User: Here are the two chains I'm asking about, a target and an 83-residue minibinder meant to hold it.
Target, a nicotinamidase-related amidase from unclassified Lachnospiraceae (possibly one domain of it): MNILLIIDMQQTYFSKDWYDFTLIAKINHRIDEILAAGGLVIYVKNVAKHNGEPYISDFVEGLKVVGDNIFLKHAADAFTTPELDAFLKAQGVTSIEVVGIDGNVCVYKTALGAGKAGYEVRYNMDCIGTKGKEIKEKTLLGLQEAGIQI
Starting binder: QLSFETQTTRNYRAFKRAQRAIYKKYPDVDLDQFDPSGEDNEDGYGANIDLSPETVAYLADIKALQREYMRIYERLYQAYKRQ

Predicted starting complex, target first:
Amino acid sequence: MNILLIIDMQQTYFSKDWYDFTLIAKINHRIDEILAAGGLVIYVKNVAKHNGEPYISDFVEGLKVVGDNIFLKHAADAFTTPELDAFLKAQGVTSIEVVGIDGNVCVYKTALGAGKAGYEVRYNMDCIGTKGKEIKEKTLLGLQEAGIQI
Amino acid sequence: QLSFETQTTRNYRAFKRAQRAIYKKYPDVDLDQFDPSGEDNEDGYGANIDLSPETVAYLADIKALQREYMRIYERLYQAYKRQ
């Protein structure tokens, strides 16, 4: 079963021109491919704060939201949310493709977290946004050392 | 008829022009508070944001523009797929 894990594709993160809007179209096309192959699409939203209270920005406009597999995270690594790993293990998942933003922060940390949780991980650069359009050397080395496919 | 690439480029340029107009309409909104690349928050990735009335209005305008951009893009993409 093909699993697409979509990280932090939220409206406020697209409020300035940090990421090219064509990223949304690339992810939407990947969603279509995953569904056509009988795969599963999973979304993760980051929880921010407003006056000390949780604030959860909506998905960015134009993102395809297919199904209701949505998880919340409070750290860069989505696998700090135990419900995510529990859900994936209940599905018999062994392999995960990670996409979304930011490739040097949440997507990177989540890819490492998934690897530590025992999953085969693909870091799909075509569907990953990085501020400044640059994957940092530290990120590339960390993914390579963890055996994560790019 | 124009190619898919030409039409999507025109749509993106129109989006960028409108986006810059929205930036000018709200010159005092602190957009960097929404920057998702802050490594300083690795353990507590919950940046504290300020949703002033001006910030909320800015976000609403940007959301509407993004919706229009994606609506046009999807129409162009569906037409392209039929060729």
Where do they meet?

Model: The target offers a helix and loop from Gln11 to Asp20, a greasy patch around Phe21, Ile24 and Ala25, a strand edge at Asn46 to His50, acidic Asp58 and Glu61, and lysines at 109, 131 and 136. The binder covers these with helix 1, a long loop and helix 2. Everything I say about structure or binding is a structural model's prediction: likely, perhaps, but not checked by experiment. The starting binder is the current lead until something beats it.

User: Trial 1 is Leu31Arg, in the binder's loop. Would that variant outcompete the current lead?

Model: Leu31 packs against the target's Lys16. Plausibly not; the two look evenly matched in the predictions, so the lead stays. Arg31 sits near Lys16 with the same positive charge, which probably offsets any gain, such as binder Ile62 now touching the target's Ser15.

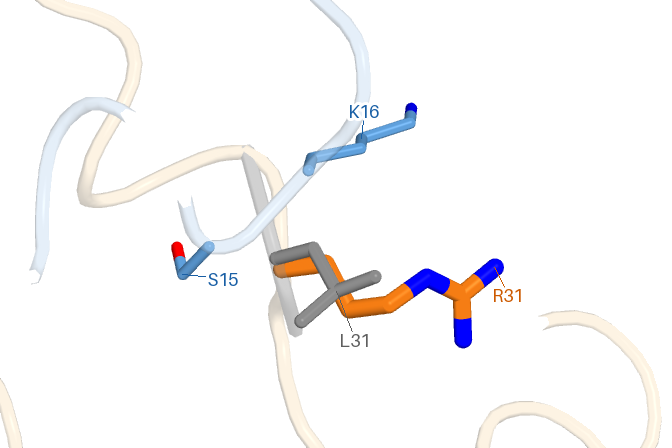
Close-up of Leu31Arg, with the old side chain in gray, the new one in orange and the target's Ser15 and Lys16 in blue. The close-ups each come from a single predicted structure, whose polar contacts are dashed; the text goes by what most predictions agree on, which may be fewer bonds.

User: Trial 2 is Glu39Asp, also in the loop. How does it change affinity?

Model: Glu39 forms a salt bridge with the target's Lys136. The swap probably leaves predicted affinity unchanged, and the lead stands. Asp39 keeps the salt bridge, as expected from a side chain of the same charge.

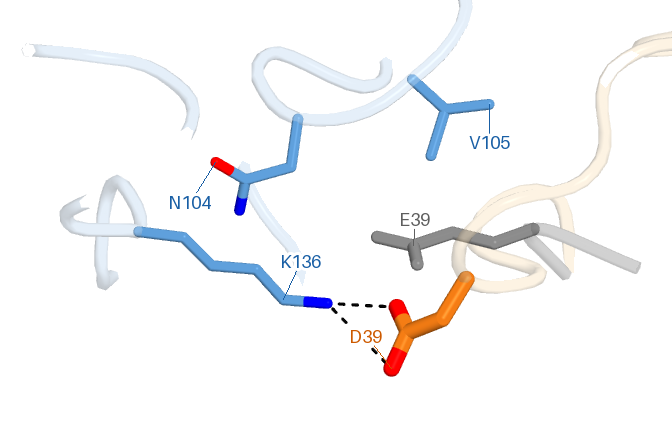
Close-up of Glu39Asp beside the target's Asn104, Val105 and Lys136.

User: Trial 3 combines Phe15Val and Lys16Asn in helix 1, Glu39Asn in the loop and Met70Gly in helix 2. What outcome would you anticipate?

Model: In the lead, Phe15 packs on the target's Phe21, Lys16 pairs with Asp17, Glu39 with Lys136, and Met70 covers Ile24 and Gly62. I'd anticipate a decline, so the lead is kept. Val15 still reaches Phe21, and Asn39 hydrogen-bonds to Tyr13, but Asn16 and Gly70 hold nothing steadily. Glycine has no side chain to cover a greasy patch, which may contribute; the four swaps can't be separated.

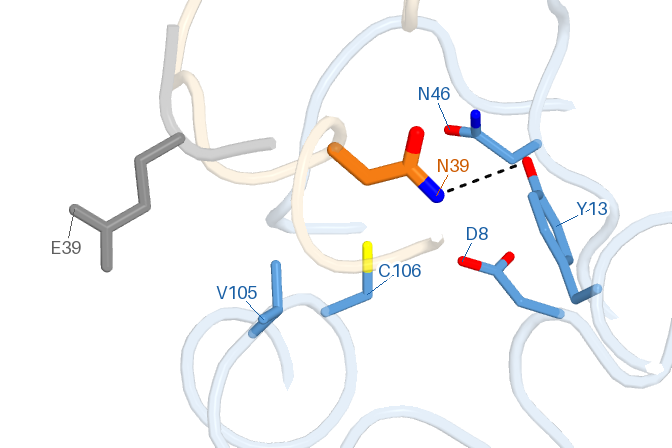
Close-up of Glu39Asn near the target's Asp8, Tyr13, Asn46, Val105 and Cys106, with the old binder laid onto the new pose.

User: Trial 4 is Glu39Lys. Does it favour or disfavour binding?

Model: Glu39 again starts from its salt bridge with the target's Lys136. The swap does neither, by prediction, and the lead remains. Lys39 has no steady contact, as like charges would suggest. The tie hints that this salt bridge adds little.

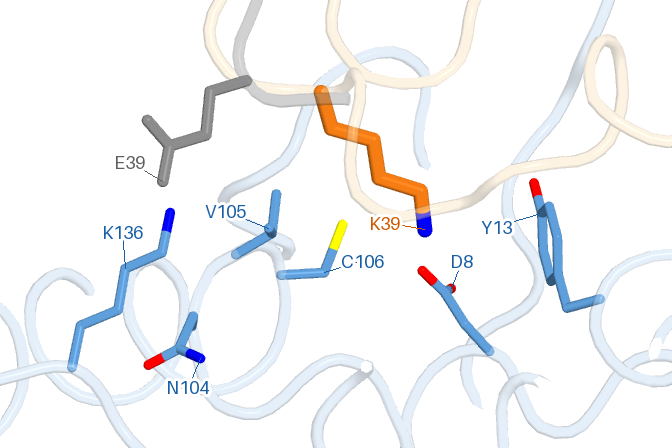
Close-up of Glu39Lys, with the target's Tyr13, Val105, Cys106 and Lys136 among the residues drawn.

User: Trial 5 takes Tyr45Trp, Ile49Leu and Leu51Arg in the loop, plus Gln66Arg in helix 2. Tighter or looser?

Model: Tyr45 packs on the target's Asn46, Ala76 and Cys106. Ile49 pairs backbone to backbone with Lys49 and packs on Tyr55, which Leu51 also touches. Gln66 hydrogen-bonds to Gln11 and to the backbone of Phe14. Looser, and by a wide margin in the predictions; the lead stays. The model can't settle on a placement for the new side chains, so there are no contacts from which to explain the loss.

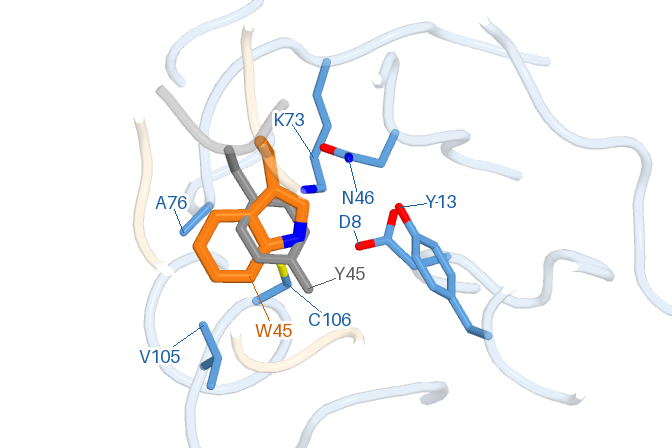
Close-up of Tyr45Trp, with the target's Tyr13, Asn46, Ala76 and Cys106 among the residues drawn.

User: Trial 6 is Ala47Trp, in the loop. Would it outcompete the lead?

Model: Ala47 meets the target's Lys49 through a backbone-to-backbone hydrogen bond. Plausibly not; they look evenly matched by prediction, and the lead is unchanged. Trp47 keeps that bond, but its large side chain adds no listed contact, which fits a tie.

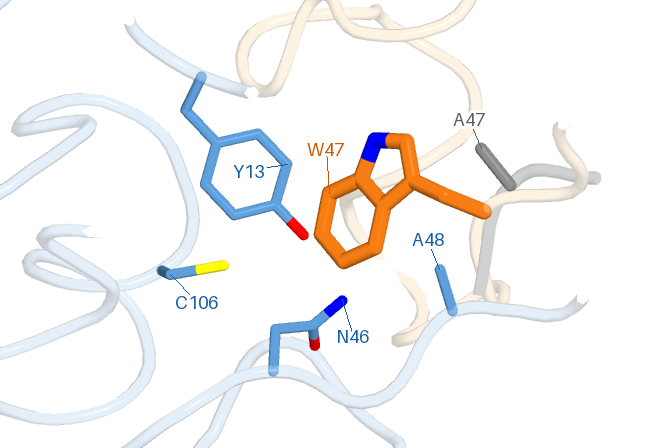
Close-up of Ala47Trp beside the target's Tyr13, Asn46, Ala48 and Cys106.

User: Trial 7 is Lys63Ala, in helix 2. What does it do to affinity?

Model: Lys63 forms salt bridges with the target's Asp58 and Glu61 and packs on Gln11. The swap probably leaves predicted affinity unchanged, so the lead holds. Ala63 touches only Gln11. Losing the charge pairs may be offset elsewhere: binder Gln19 now hydrogen-bonds to the target's Asp17.

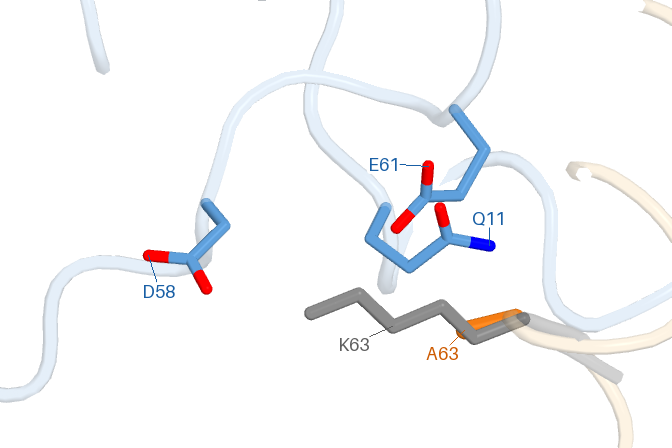
Close-up of Lys63Ala beside the target's Gln11, Asp58 and Glu61.

User: Trial 8 is Asn48Glu, in the loop. What would you anticipate for binding?

Model: Asn48 only skims the target's Lys49, His50, Asn51 and Gly52. I'd anticipate an improvement, and the predictions make this variant the current lead. Glu48 packs on Lys49 and His50, and its side chain hydrogen-bonds to the backbone of Asn51 and Gly52. A negative side chain probably suits a spot beside a lysine.

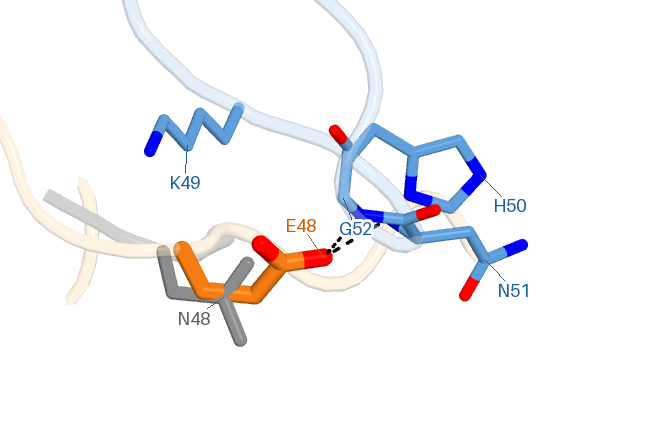
Close-up of Asn48Glu beside the target's Lys49, His50, Asn51 and Gly52.

User: Trial 9, built on the Glu48 design, is Gln19Asn in helix 1, Leu31Ala in the loop, and Lys63His and Arg67Gly in helix 2. Does the set favour binding?

Model: Gln19 lies loosely near the target's Asp17, Leu31 packs on Lys16, Lys63 pairs with Asp58, and Arg67 with Glu61. The set disfavours binding, by prediction, and the Glu48 design stays in front. His63 hydrogen-bonds to Gln11 and Glu61, but Asn19 has no steady contact, and Ala31 and Gly67 have only faint ones. Losing Arg67's positive charge beside Glu61 may matter, though the set doesn't isolate it.

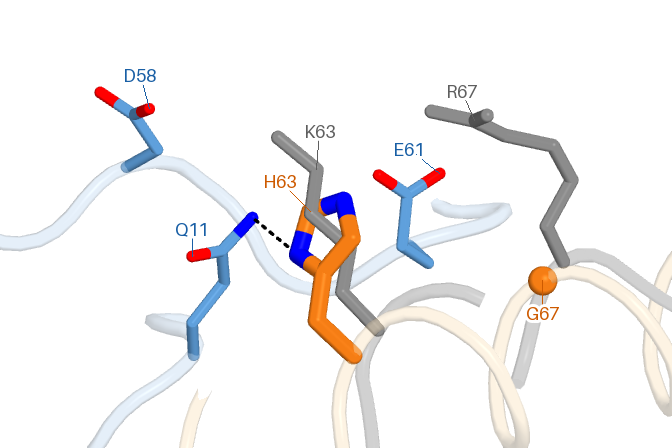
Close-up of Lys63His and Arg67Gly beside the target's Gln11, Asp58 and Glu61.

User: Trial 10 is Pro36Phe, Ala47Val and Ile49Gln in the loop, with Arg67Lys in helix 2. Tighter or looser?

Model: Pro36 packs on the target's Tyr13, Trp18, Tyr19 and Ile101. Ala47 is only loosely placed by Lys49, Ile49 pairs with that residue's backbone and packs on Tyr55, and Arg67 pairs with Glu61. Looser, with a large predicted drop; the lead is kept. Phe36 gives up Trp18 but gains Asp8 and Cys106, Val47 and Gln49 both bond to Lys49's backbone, and Lys67 still packs on Glu61 without the salt bridge. Those contacts don't account for so large a loss.

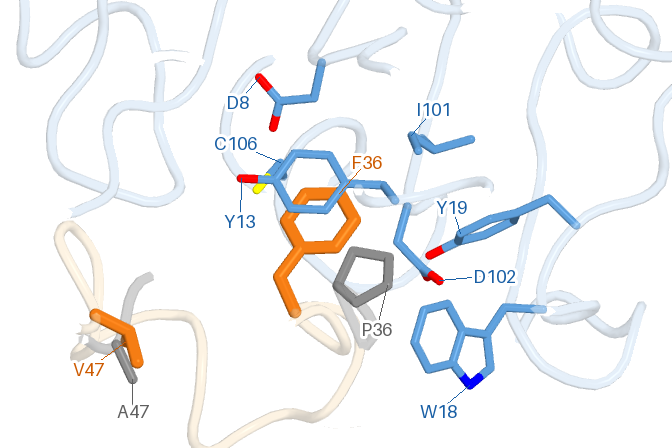
Close-up of Pro36Phe and Ala47Val, with the target's Tyr13, Trp18, Tyr19, Ile101 and Cys106 among the residues drawn.

User: Trial 11 is Leu59Phe, in helix 2. Would it outcompete the lead?

Model: Leu59 packs on the target's Thr12. Plausibly not; the predictions put them level, and the lead stays. Phe59 also reaches Ser15, probably because it is larger, while binder Arg67 loses its packing on Glu61.

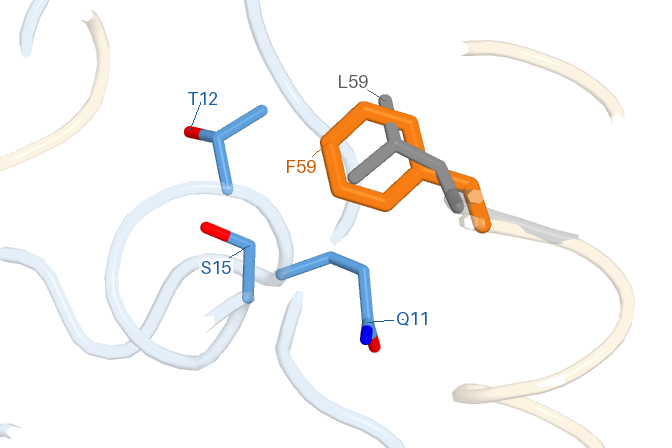
Close-up of Leu59Phe beside the target's Gln11, Thr12 and Ser15.

User: Trial 12 is Lys16Asn in helix 1, Ser37Pro in the loop, and Gln66Ile and Met70Leu in helix 2. How does affinity change?

Model: Lys16 pairs with the target's Asp17, and Ser37 packs on Lys131. Gln66 hydrogen-bonds to Gln11 and to Phe14's backbone, while Met70 packs on Phe21, Ile24 and Gly62. The set probably raises predicted affinity and becomes the current lead. Asn16 and Ile66 give up polar contacts, though Ile66 still packs on Glu61. Pro37 now touches Tyr13 and Cys106, and Leu70 adds Ala25. More greasy contact may help, but no single swap can claim the gain.

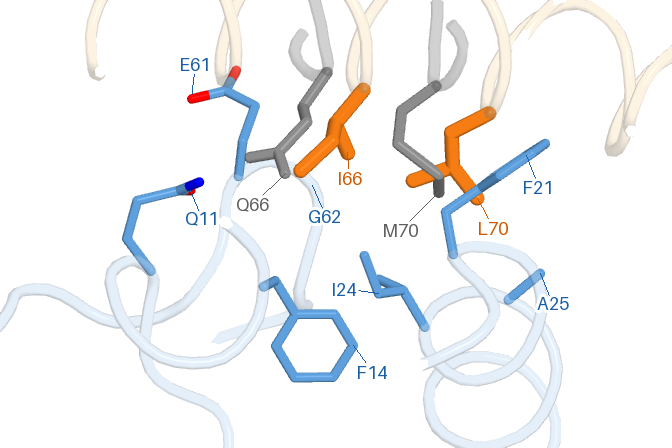
Close-up of Met70Leu and Gln66Ile, with the target's Gln11, Phe21, Ile24, Ala25 and Glu61 among the residues drawn.

User: Trial 13, on that new lead, is Asn11Val in helix 1, Glu39Gln in the loop, and Arg67Tyr and Leu70Lys in helix 2. What would you anticipate?

Model: Asn11 is merely near the target's Phe21, Glu39 pairs with Lys136, Arg67 pairs with Glu61, and Leu70 packs on Phe21, Ile24, Ala25 and Gly62. I'd anticipate a steep decline in predicted binding, so the lead stays. Val11 changes little, Gln39 and Tyr67 lose their salt bridges, and Lys70 no longer touches Phe21 or Ala25. A charged side chain probably suits that greasy patch poorly, but the swaps came together.

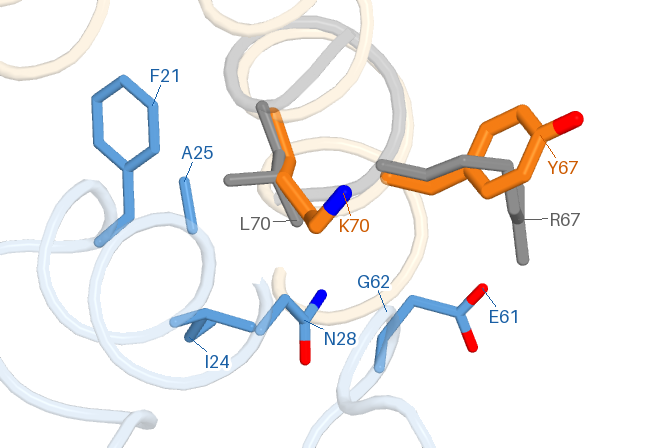
Close-up of Leu70Lys and Arg67Tyr, with the target's Phe21, Ile24, Ala25 and Glu61 among the residues drawn.

User: Trial 14 is Glu39Gln in the loop, with Tyr58Phe, Glu74Phe and Tyr77Leu in helix 2. Does it favour binding?

Model: Glu39 pairs with the target's Lys136. Tyr58 packs on Ser15 and hydrogen-bonds to its backbone, Glu74 hydrogen-bonds to His29, and Tyr77 packs on His29. The set disfavours binding, by prediction, and the lead is kept. Gln39 shifts to Trp18, and Phe58 keeps only the packing. Phe74 and Leu77 hold nothing steadily, so the loss of both His29 contacts may be part of the reason.

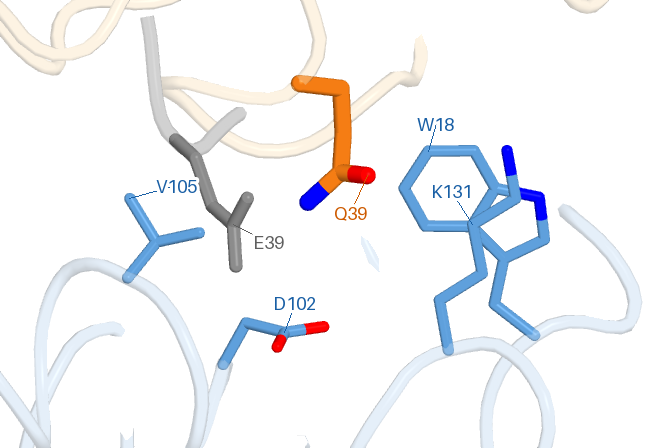
Close-up of Glu39Gln beside the target's Trp18, Asp102, Val105 and Lys131, with the old binder laid onto the new pose.

User: Trial 15 is Phe15Val in helix 1, Ile49Asn in the loop, and Tyr58Leu and Arg67Lys in helix 2. Tighter or looser?

Model: Phe15 packs on the target's Phe21, Ile49 on Tyr55 with backbone bonds to Lys49 and His50, Tyr58 bonds to Ser15's backbone, and Arg67 pairs with Glu61. Much looser, the predictions say, and the lead stands. Val15 still touches Phe21 and Lys67 still packs on Glu61, but Asn49 has no steady contact and Leu58 hardly any. Neither Asn49 nor Leu58 replaces what was there, a plausible but unisolated cause.

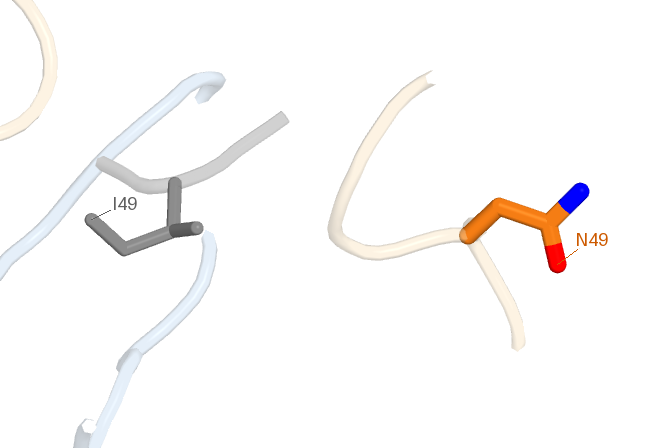
Close-up of Ile49Asn, with the old binder laid onto the new pose and no target residue close enough to be drawn.

User: Trial 16 is Glu39His. Would it outcompete the lead?

Model: Glu39 has its salt bridge with the target's Lys136. Plausibly not; they look evenly matched by prediction, so the lead remains. His39 lies loosely by Val105. The salt bridge is gone at no visible cost, again suggesting that it contributes little.

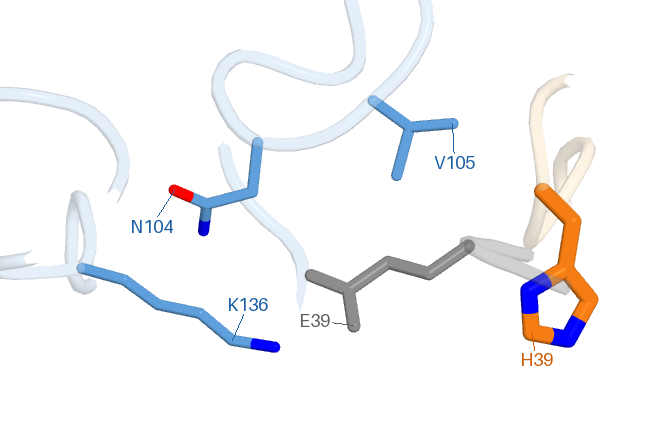
Close-up of Glu39His beside the target's Asn104, Val105 and Lys136.

User: Trial 17 is Phe34Tyr, Asp35Thr, Pro37Asp and Ala47Ser, all in the loop. How does affinity change?

Model: Phe34 packs on the target's Thr12 and Ser15, Asp35 pairs with Lys16 and hydrogen-bonds to Trp18, Pro37 packs on Tyr13 and Cys106, and Ala47 sits loosely by Lys49. The set probably lowers predicted affinity by a lot, and the lead is kept. Tyr34 adds Trp18 and Ser47 gains a backbone bond to Lys49, but Thr35 loses the salt bridge and Asp37 loses its packing. Swapping out Asp35's negative charge beside Lys16 may hurt, though the set doesn't prove it.

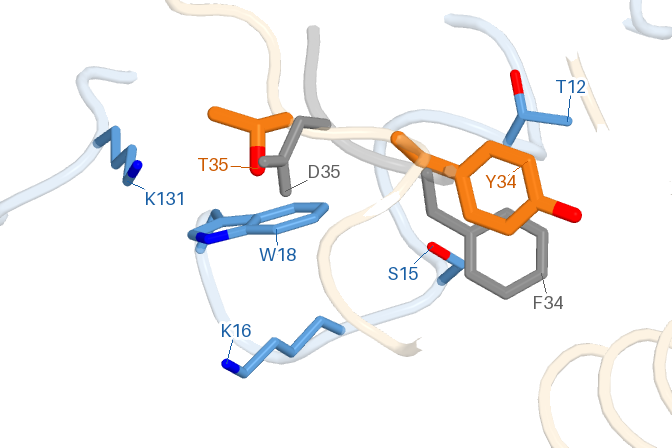
Close-up of Phe34Tyr and Asp35Thr beside the target's Thr12, Ser15, Lys16, Trp18 and Lys131.

User: So which design ends up best?

Model: The one from trial 12, carrying Asn16, Pro37, Glu48, Ile66 and Leu70. It is predicted to bind far better than the start, with a confidently modelled interface.
Best design: QLSFETQTTRNYRAFNRAQRAIYKKYPDVDLDQFDPPGEDNEDGYGAEIDLSPETVAYLADIKALIREYLRIYERLYQAYKRQ

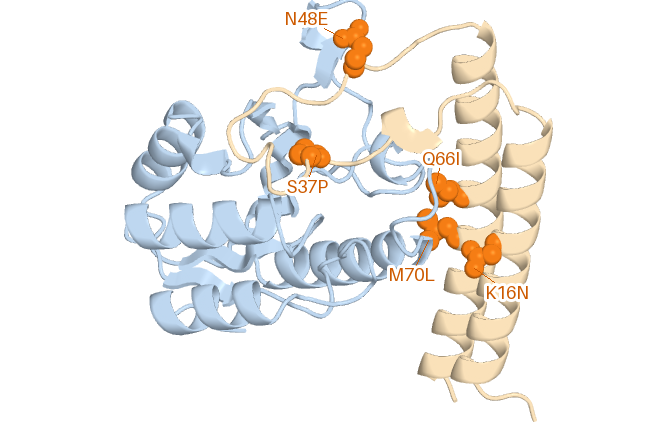
The whole final complex, with the target in pale blue, the binder in pale orange and the side chains that differ from the start as orange spheres.

User: What does this target want from a binder?

Model: The clearest lesson is position 48, where a swap tested alone helped: the predictions favor a glutamate that can reach Lys49, His50 and the backbone of Asn51 and Gly52.

Other lessons are less certain because swaps came together. At position 70, favor a greasy side chain such as leucine against the target's Phe21, Ile24 and Ala25; glycine and lysine appear only in losing sets. Keep Arg67 opposite Glu61, since every set that replaced it lost. Keep Ile49 along the strand edge by Lys49 and Tyr55: leucine, glutamine and asparagine all came in sets that fell badly. Asp35 near Lys16, Tyr58 at Ser15, and Glu74 and Tyr77 at His29 also look worth keeping. Pro37 and Ile66 arrived in a winning set, so their own shares are unknown.

Some positions are forgiving. Alone, Asp, Lys or His at 39, Arg at 31, Trp at 47, Ala at 63 and Phe at 59 all came out level. Avoid trading the greasy contact at 70 for charge, or stripping several contacts at once, and don't count on a new contact or salt bridge to improve predicted binding by itself.